The target is an Asp23/Gls24 family envelope stress response protein from Eubacteriales.

Target sequence: MIKMENNNGEILISNEVLANIVGHAANECFGVAGMAHKSTADGIVALLKKDGYDKGVKVGATDDKLNIELHIVVTYGTPLQALCDSIIEKVKYQVEEMTGFEVGEITIYVDRMDV

Starting minibinder: SPPRAPTEAERARFRAALRDYPSALEAVERLFDRPDLSLMLHLPEGGGIFLIVDVARPSPGDPPLRIVLAAVAEGGDPASAERQMRRRVEALLQ

Predicted complex (target, then binder):
């Protein structure tokens, strides 16, 4: 559970809900093939589509801001900086609109590139 | 601190650290002249190449965007990590 103050007072939201908001927003960006999930047993990076988007996302709070780690699979040929700029814009917009939380640091892990 | 291009001492450390990965180093060297990027290299014990790229943001109050290019050695093969890192850096340069 993450607790923060927003424009409407104090809000409690589960990490899973926040991670799902973030993961779905990222997957709306052209060039994201899906979320990445690393198996601990063999180091294989799995592609997650439609289900389990939250598993490629970690959220935490520092100084009343939401900090976000995203693990993604990128479609080959996608300009990475432009994609990451789009992801930040969309994630920040949707999180702030749906929750009122201010977004702080965003880290994007490009764990795999698919053809 | 704001992202900045690596100093000559930092560039030399990158070259030393990536001496066994010349194809990846060639790609990473193309990033050295980008004044809007800070670069940090991590070479984990299990094999692989992780390049942390902090990108300057337009708003001076915003923290940098951190992009982590993660190239894990497939089946313990160092050449796979090298190919993956080169590909990811090339995608960043686009």

None of these binders has been made or tested, so all structures and binding effects are predictions.

## Step 1: Leu65 to Ile

Leu65, on the binder's third strand, rests against target Cys84, Ile88 and Ile108. Does Leu65 to Ile make a tighter or a looser binder?

A much looser one is predicted, so the starting design remains the running best. Ile65 touches target Asp85 and Ile88 but leaves Cys84 and Ile108, and binder Arg66 loses a backbone hydrogen bond to target Ile106. Branching near the backbone may unsettle the strand pairing.

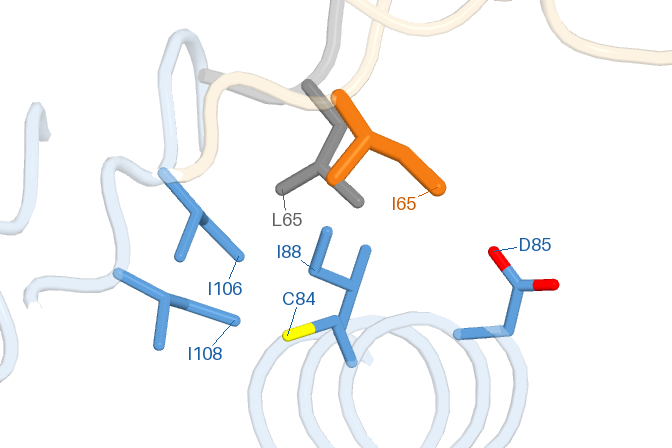
Leu65 to Ile, with the old side chain gray, the new one orange, and target residues including Cys84, Ile88 and Ile108 blue. Here and below, any dashes link polar atoms that lie close in one sampled model; the description keeps to bonds found in a majority of the models.

## Step 2: Ala91 to Ile

Ala91, in the binder's third helix, touches target Leu80 and shares a backbone hydrogen bond with it. What happens to binding with Ala91 to Ile?

It is predicted to fall sharply, and alanine stays. No reliable complex emerges, perhaps because this close approach leaves little room.

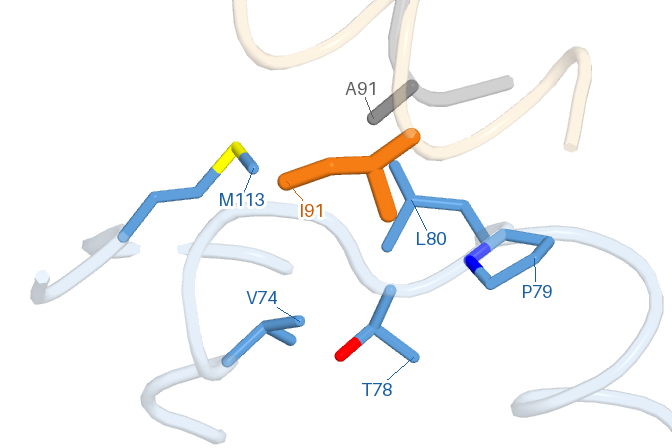
Ala91 to Ile, overlaid on the earlier pose, near target Pro79, Leu80 and Met113.

## Step 3: Positions 57 and 91

Binder loop residue Arg57 lies near the like-charged target Lys92, while binder Ala91 meets target Leu80. Do Arg57 to His and Ala91 to Arg improve recognition?

No, predicted recognition is far worse, and neither is kept. The binder finds no convincing placement. Bulk at 91 may outweigh any relief of repulsion, though the effects cannot be separated.

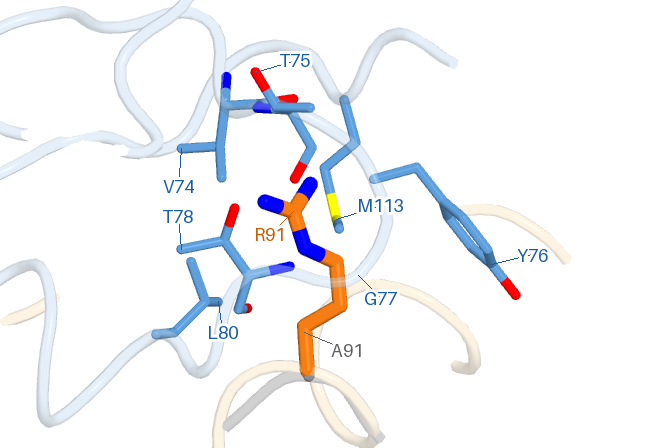
Ala91 to Arg, overlaid on the earlier pose, near target Tyr76, Leu80 and Met113.

## Step 4: Positions 34 and 66

Binder loop residue Arg34 hydrogen-bonds to target Gln81. Binder Arg66 pairs with the backbone of target Ile106 and Ile108 and touches Thr107. Could Arg34 to Ala with Arg66 to Ile weaken the interaction?

Yes, severely in the prediction, so both are dropped. With no dependable bound structure, either substitution could be responsible.

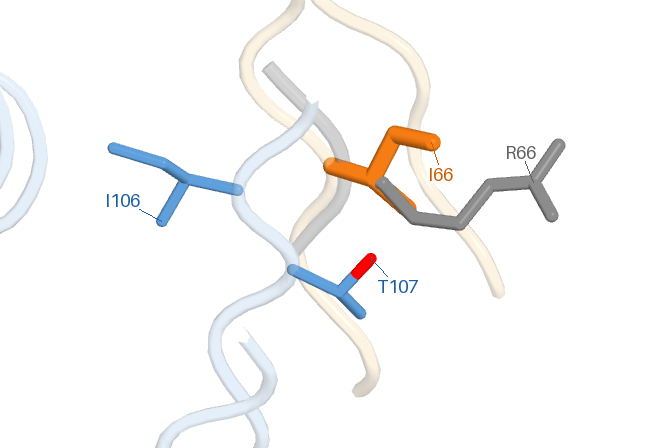
Arg66 to Ile, overlaid on the earlier pose, beside target Ile106 and Thr107.

## Step 5: Positions 88 and 91

On the binder's third helix, Arg88 hydrogen-bonds to the backbone of target Val110 and Asp111 and touches Met113. Binder Ala91 sits against target Leu80. What are Arg88 to Lys and Ala91 to Val likely to do to binding?

They are expected to diminish it, and are set aside. Lys88 loses the Asp111 bond, while Val91 trades Leu80 for target Tyr76 and Met113. Both may loosen the helix's hold.

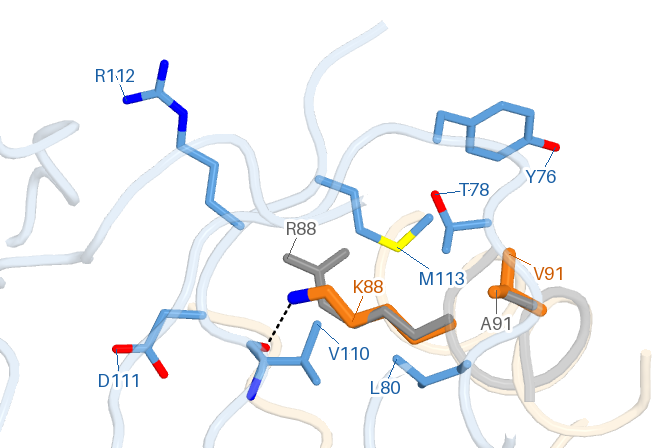
Arg88 to Lys and Ala91 to Val, near target Leu80, Val110, Asp111 and Met113.

## Step 6: Leu65 to Phe

Binder Leu65 spans the target's helix, at Cys84 and Ile88, and its strand, at Ile108. Is the Leu65 to Phe variant tighter or looser than the running best?

It is predicted to be looser, so leucine stays. The ring touches target Cys84, Asp85 and Ile88 but, like isoleucine, misses Ile108. Leucine's shape seems better suited to reaching both surfaces.

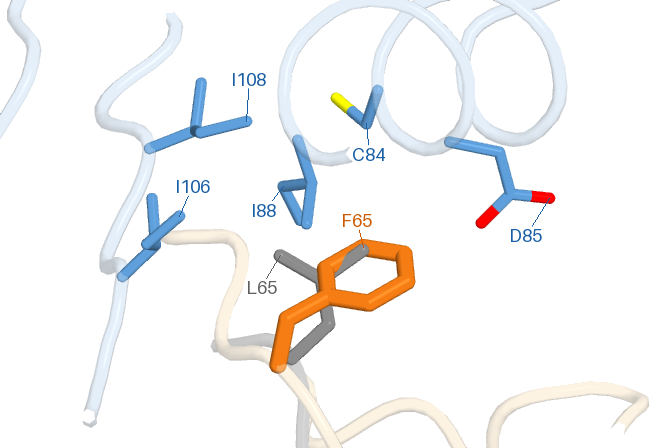
Leu65 to Phe, among target Cys84, Asp85, Ile88 and Ile108.

## Step 7: Arg87 to Lys

Arg87, in the binder's third helix, leans on target Tyr76. What happens to binding with Arg87 to Lys?

Predicted binding goes down, and arginine is retained. Lysine still touches Tyr76, while contacts rearrange around binder Pro63 and Pro64, and binder Leu65 leaves target Cys84. Nothing local explains the decline.

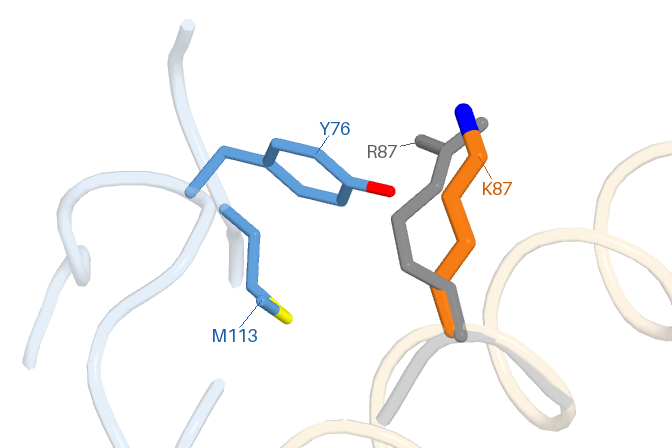
Arg87 to Lys, beside target Tyr76 and Met113.

## Step 8: Positions 66 and 70

Along the binder's third strand, Arg66 makes backbone bonds with target Ile106 and Ile108, and Ala70 with target Val110. Do Arg66 to Met and Ala70 to Met improve recognition?

No, computed recognition worsens greatly, and both are discarded. No trustworthy docking results. Side chains may matter even where the backbone makes the bonds, but neither substitution is isolated.

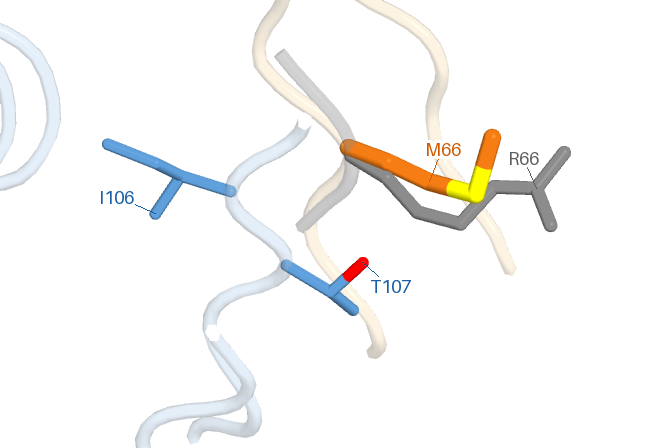
Arg66 to Met, overlaid on the earlier pose, beside target Ile106 and Thr107.

## Step 9: Positions 87 and 91

Binder Arg87 and Ala91 contact target Tyr76 and Leu80, respectively. Could Arg87 to Ile with Ala91 to Gln weaken the interaction?

Yes, a large loss is predicted, and neither carries forward. The binder's placement becomes uncertain. Crowding at 91 is again plausible, as is the loss of Arg87.

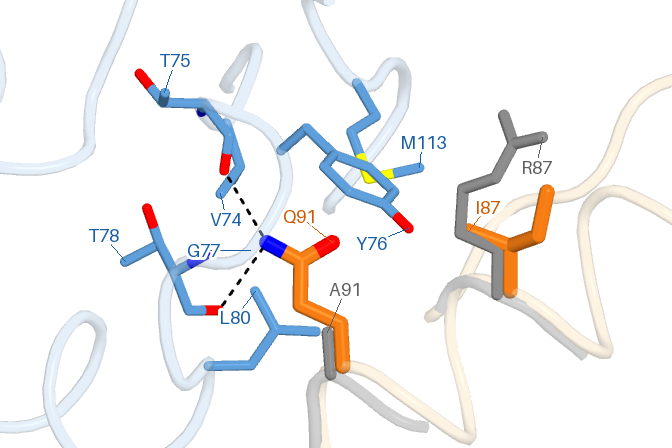
Ala91 to Gln and Arg87 to Ile, near target Tyr76, Leu80 and Met113.

## Step 10: Positions 65, 88 and 91

Binder Leu65 touches the patch around target Ile88, binder Arg88 bonds to target Val110 and Asp111, and binder Ala91 meets target Leu80. What are Leu65 to Trp, Arg88 to Gln and Ala91 to Tyr likely to do to binding?

They are expected to diminish it drastically, so the running best stands. No credible complex forms in the model, possibly because two large rings enter snug sites.

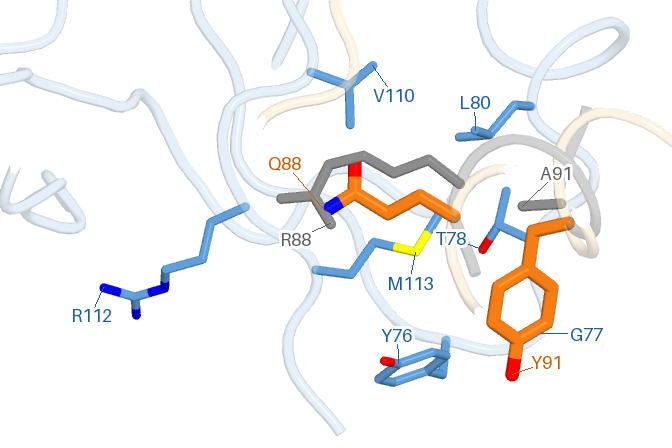
Ala91 to Tyr and Arg88 to Gln, near target Leu80, Val110 and Met113.

## Step 11: Ala70 to Arg

Binder Ala70 contributes a backbone hydrogen bond with target Val110. Does Ala70 to Arg give a tighter or a looser binder?

A tighter one is predicted, and it becomes the running best. Arg70 keeps the bond and reaches target Asp111. That acidic neighbor may compensate for the like charge of nearby target Lys38, and for binder Arg88 losing its Val110 bond and binder Ala91 its packing against target Leu80.

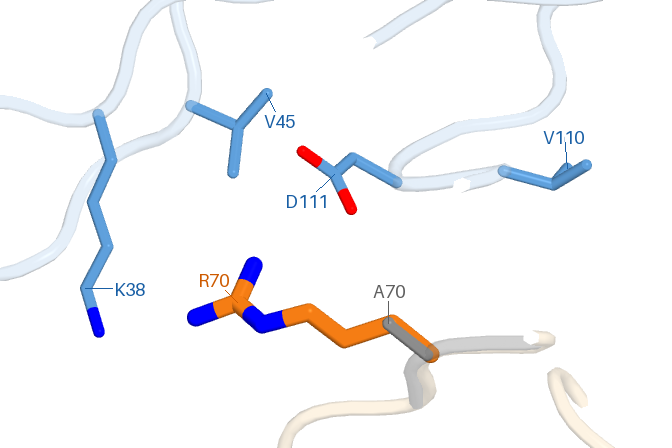
Ala70 to Arg, near target Lys38, Val110 and Asp111.

## Step 12: Val68 to Phe

Binder strand residue Val68 pairs with the backbone of target Ile108 and Val110 and lies against Tyr109. What happens to binding with Val68 to Phe?

It drops steeply in the prediction, so valine stays. Phenylalanine makes the same contacts, which leaves the loss unexplained.

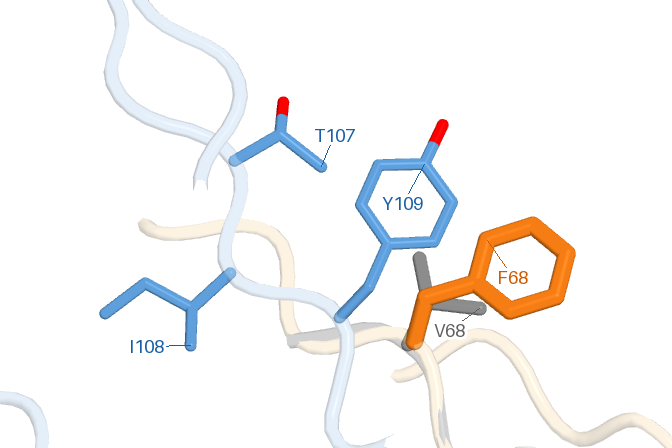
Val68 to Phe, beside target Thr107, Ile108 and Tyr109.

## Step 13: Arg66 to Tyr

Binder Arg66 touches target Thr107 and bonds to the backbone of Ile108. Does Arg66 to Tyr improve recognition?

No, modelled recognition is much poorer, and arginine remains. The binder shifts, bringing Tyr66 to target Glu16, Val17 and Asn20, while binder Arg70 leaves target Val110 and Asp111. The new contacts apparently cannot make up for disrupted strand pairing.

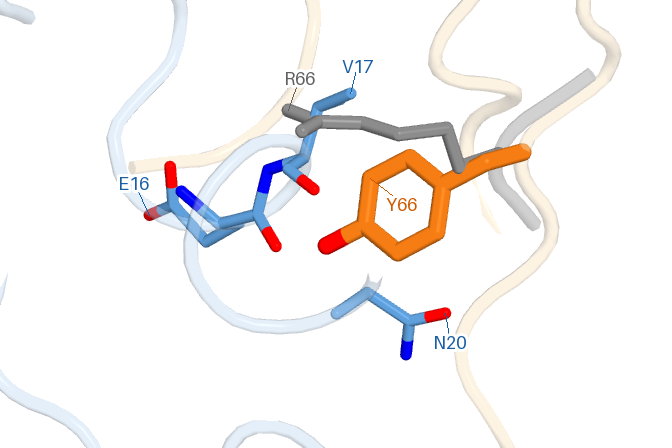
Arg66 to Tyr, with the old binder overlaid on the new pose, near target Glu16, Val17 and Asn20.

## Step 14: Positions 70 and 92

Binder Arg70 sits by target Lys38, Val110 and Asp111, and binder helix residue Leu92 touches target Leu80 and Gln81. Could Arg70 to Tyr with Leu92 to Phe weaken the interaction?

Yes, it is predicted to weaken greatly, and neither is kept. Tyr70 hydrogen-bonds to Lys38 but loses the Val110 backbone bond, while Phe92 keeps its neighbors and adds a backbone bond to Gln81. Lost pairing or charge at 70 may be the cost, though Phe92 could contribute.

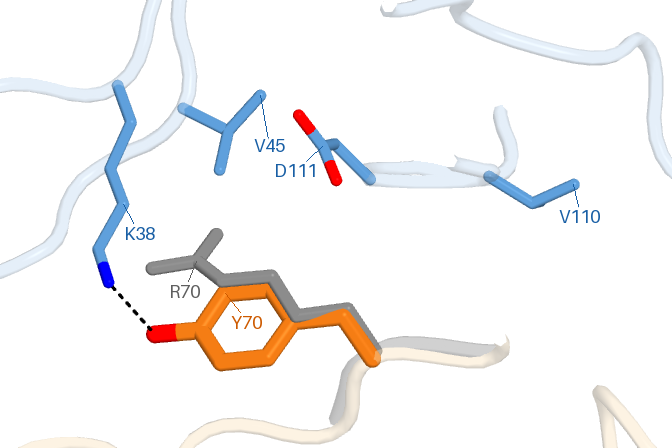
Arg70 to Tyr, near target Lys38, Val110 and Asp111.

## Step 15: Ala91 to Leu

Binder Ala91 now touches target Met113 and still bonds to the backbone of target Leu80. What is Ala91 to Leu likely to do to binding?

It is expected to diminish it heavily, so alanine stays. Leucine keeps the bond and touches target Gly77, Leu80 and Met113. Since every variant with a larger residue here fares worse, the added contact may reflect crowding.

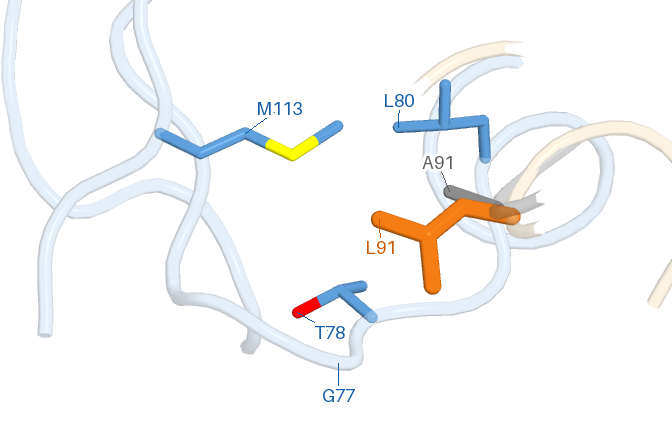
Ala91 to Leu, among target Gly77, Leu80 and Met113.

## Step 16: Positions 50, 64 and 88

Phe50 and Pro64, on the binder's second and third strands, make no lasting target contact. Binder Arg88 bonds to the backbone of target Asp111 and touches Met113. Do Phe50 to Val, Pro64 to Arg and Arg88 to Tyr make a tighter or a looser binder?

Tighter, by prediction, and all three join the running best. Arg64 makes backbone bonds with target Gly104 and Ile106 and a salt bridge with Glu105, while binder Pro63 settles against target Ile88, Lys92 and Val103. Tyr88 lies on target Val110 and Met113, and Val50 stays out of contact. Replacing proline, which lacks a backbone NH, plausibly extends the strand pairing, but no substitution earns the credit alone.

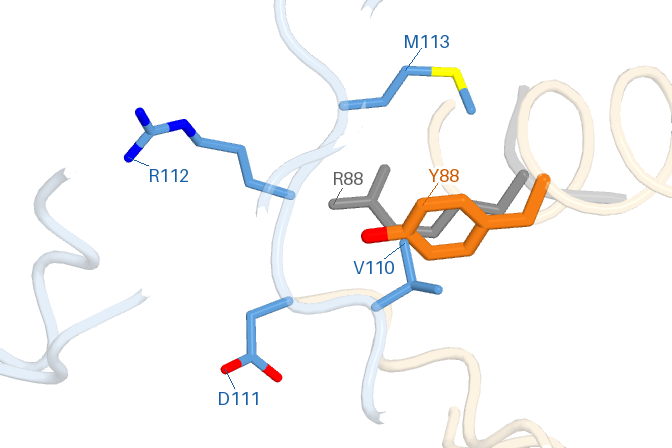
Arg88 to Tyr, beside target Val110, Asp111 and Met113.

## Step 17: Positions 72 and 84

Neither Val72, in a binder loop, nor Gln84, in its third helix, consistently touches the target. What happens to binding with Val72 to Pro and Gln84 to Glu?

Predicted binding goes up, and both carry forward. Glu84 hydrogen-bonds to the backbone of target Met113, and binder Tyr88 to that of target Val110, though binder Leu92 leaves target Gln81. A carboxylate accepts hydrogen bonds well, and Pro72, still out of contact, may stiffen its loop. Either could help.

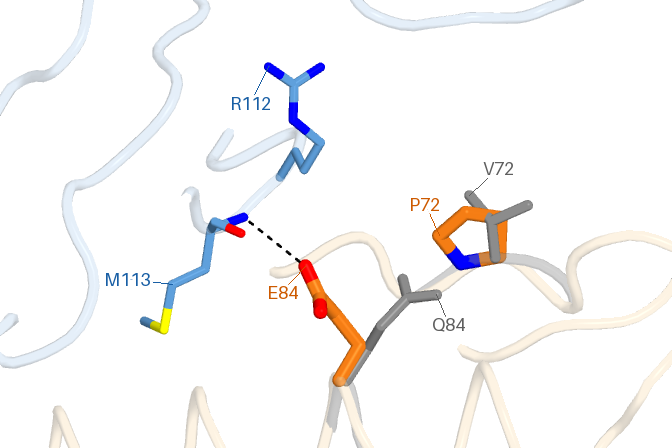
Gln84 to Glu and Val72 to Pro, with target Arg112 and Met113.

## Step 18: Positions 67, 88 and 94

Binder strand residue Ile67 touches target Cys84, binder Tyr88 bonds to target Val110, and the binder's terminal Gln94 rests on target Pro79. Do Ile67 to Ala, Tyr88 to His and Gln94 to Asn improve recognition?

No, predicted recognition is far worse, and all are dropped. Ala67 only grazes target Ile108, Asn94 scarcely reaches Pro79, and His88 keeps its packing but loses the hydrogen bond. The shorter side chains probably leave gaps.

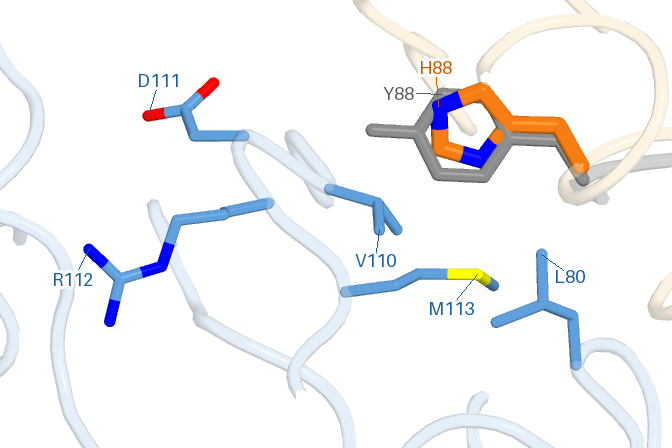
Tyr88 to His, near target Leu80, Val110 and Met113.

## What the predictions favor

The best design comes from step 17 and is predicted to bind far better than the start. It carries Phe50 to Val, Pro64 to Arg, Ala70 to Arg, Val72 to Pro, Gln84 to Glu and Arg88 to Tyr.

Final sequence: SPPRAPTEAERARFRAALRDYPSALEAVERLFDRPDLSLMLHLPEGGGIVLIVDVARPSPGDPRLRIVLRAPAEGGDPASAEREMRRYVEALLQ

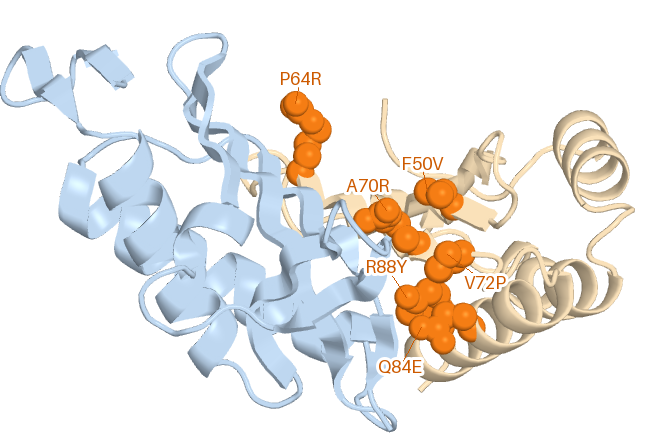
The final complex, with the target pale blue, the binder pale orange, and side chains that differ from the start as orange spheres.

The predictions favor a binder strand, residues 64 to 70, paired with the target's backbone from Gly104 to Val110. Arginines at its ends form salt bridges with target Glu105 and Asp111 in the final model, though only Arg70 shows a benefit in isolation. Between them, the favored residues are Leu65 and Ile67 for hydrophobic packing, Arg66 beside target Thr107, and compact Val68 against target Tyr109.

On the binder's third helix, the predictions favor Arg87 against target Tyr76, tiny Ala91 and aliphatic Leu92 by target Leu80, and, as parts of combined substitutions, Glu84 and Tyr88 hydrogen-bonding to the target's backbone. They argue against enlarging binder residue 91, placing aromatic rings at 65, 66 or 68, shortening 67, 88 and 94 together, and assuming that swaps like Leu65 to Ile or Arg87 to Lys are harmless.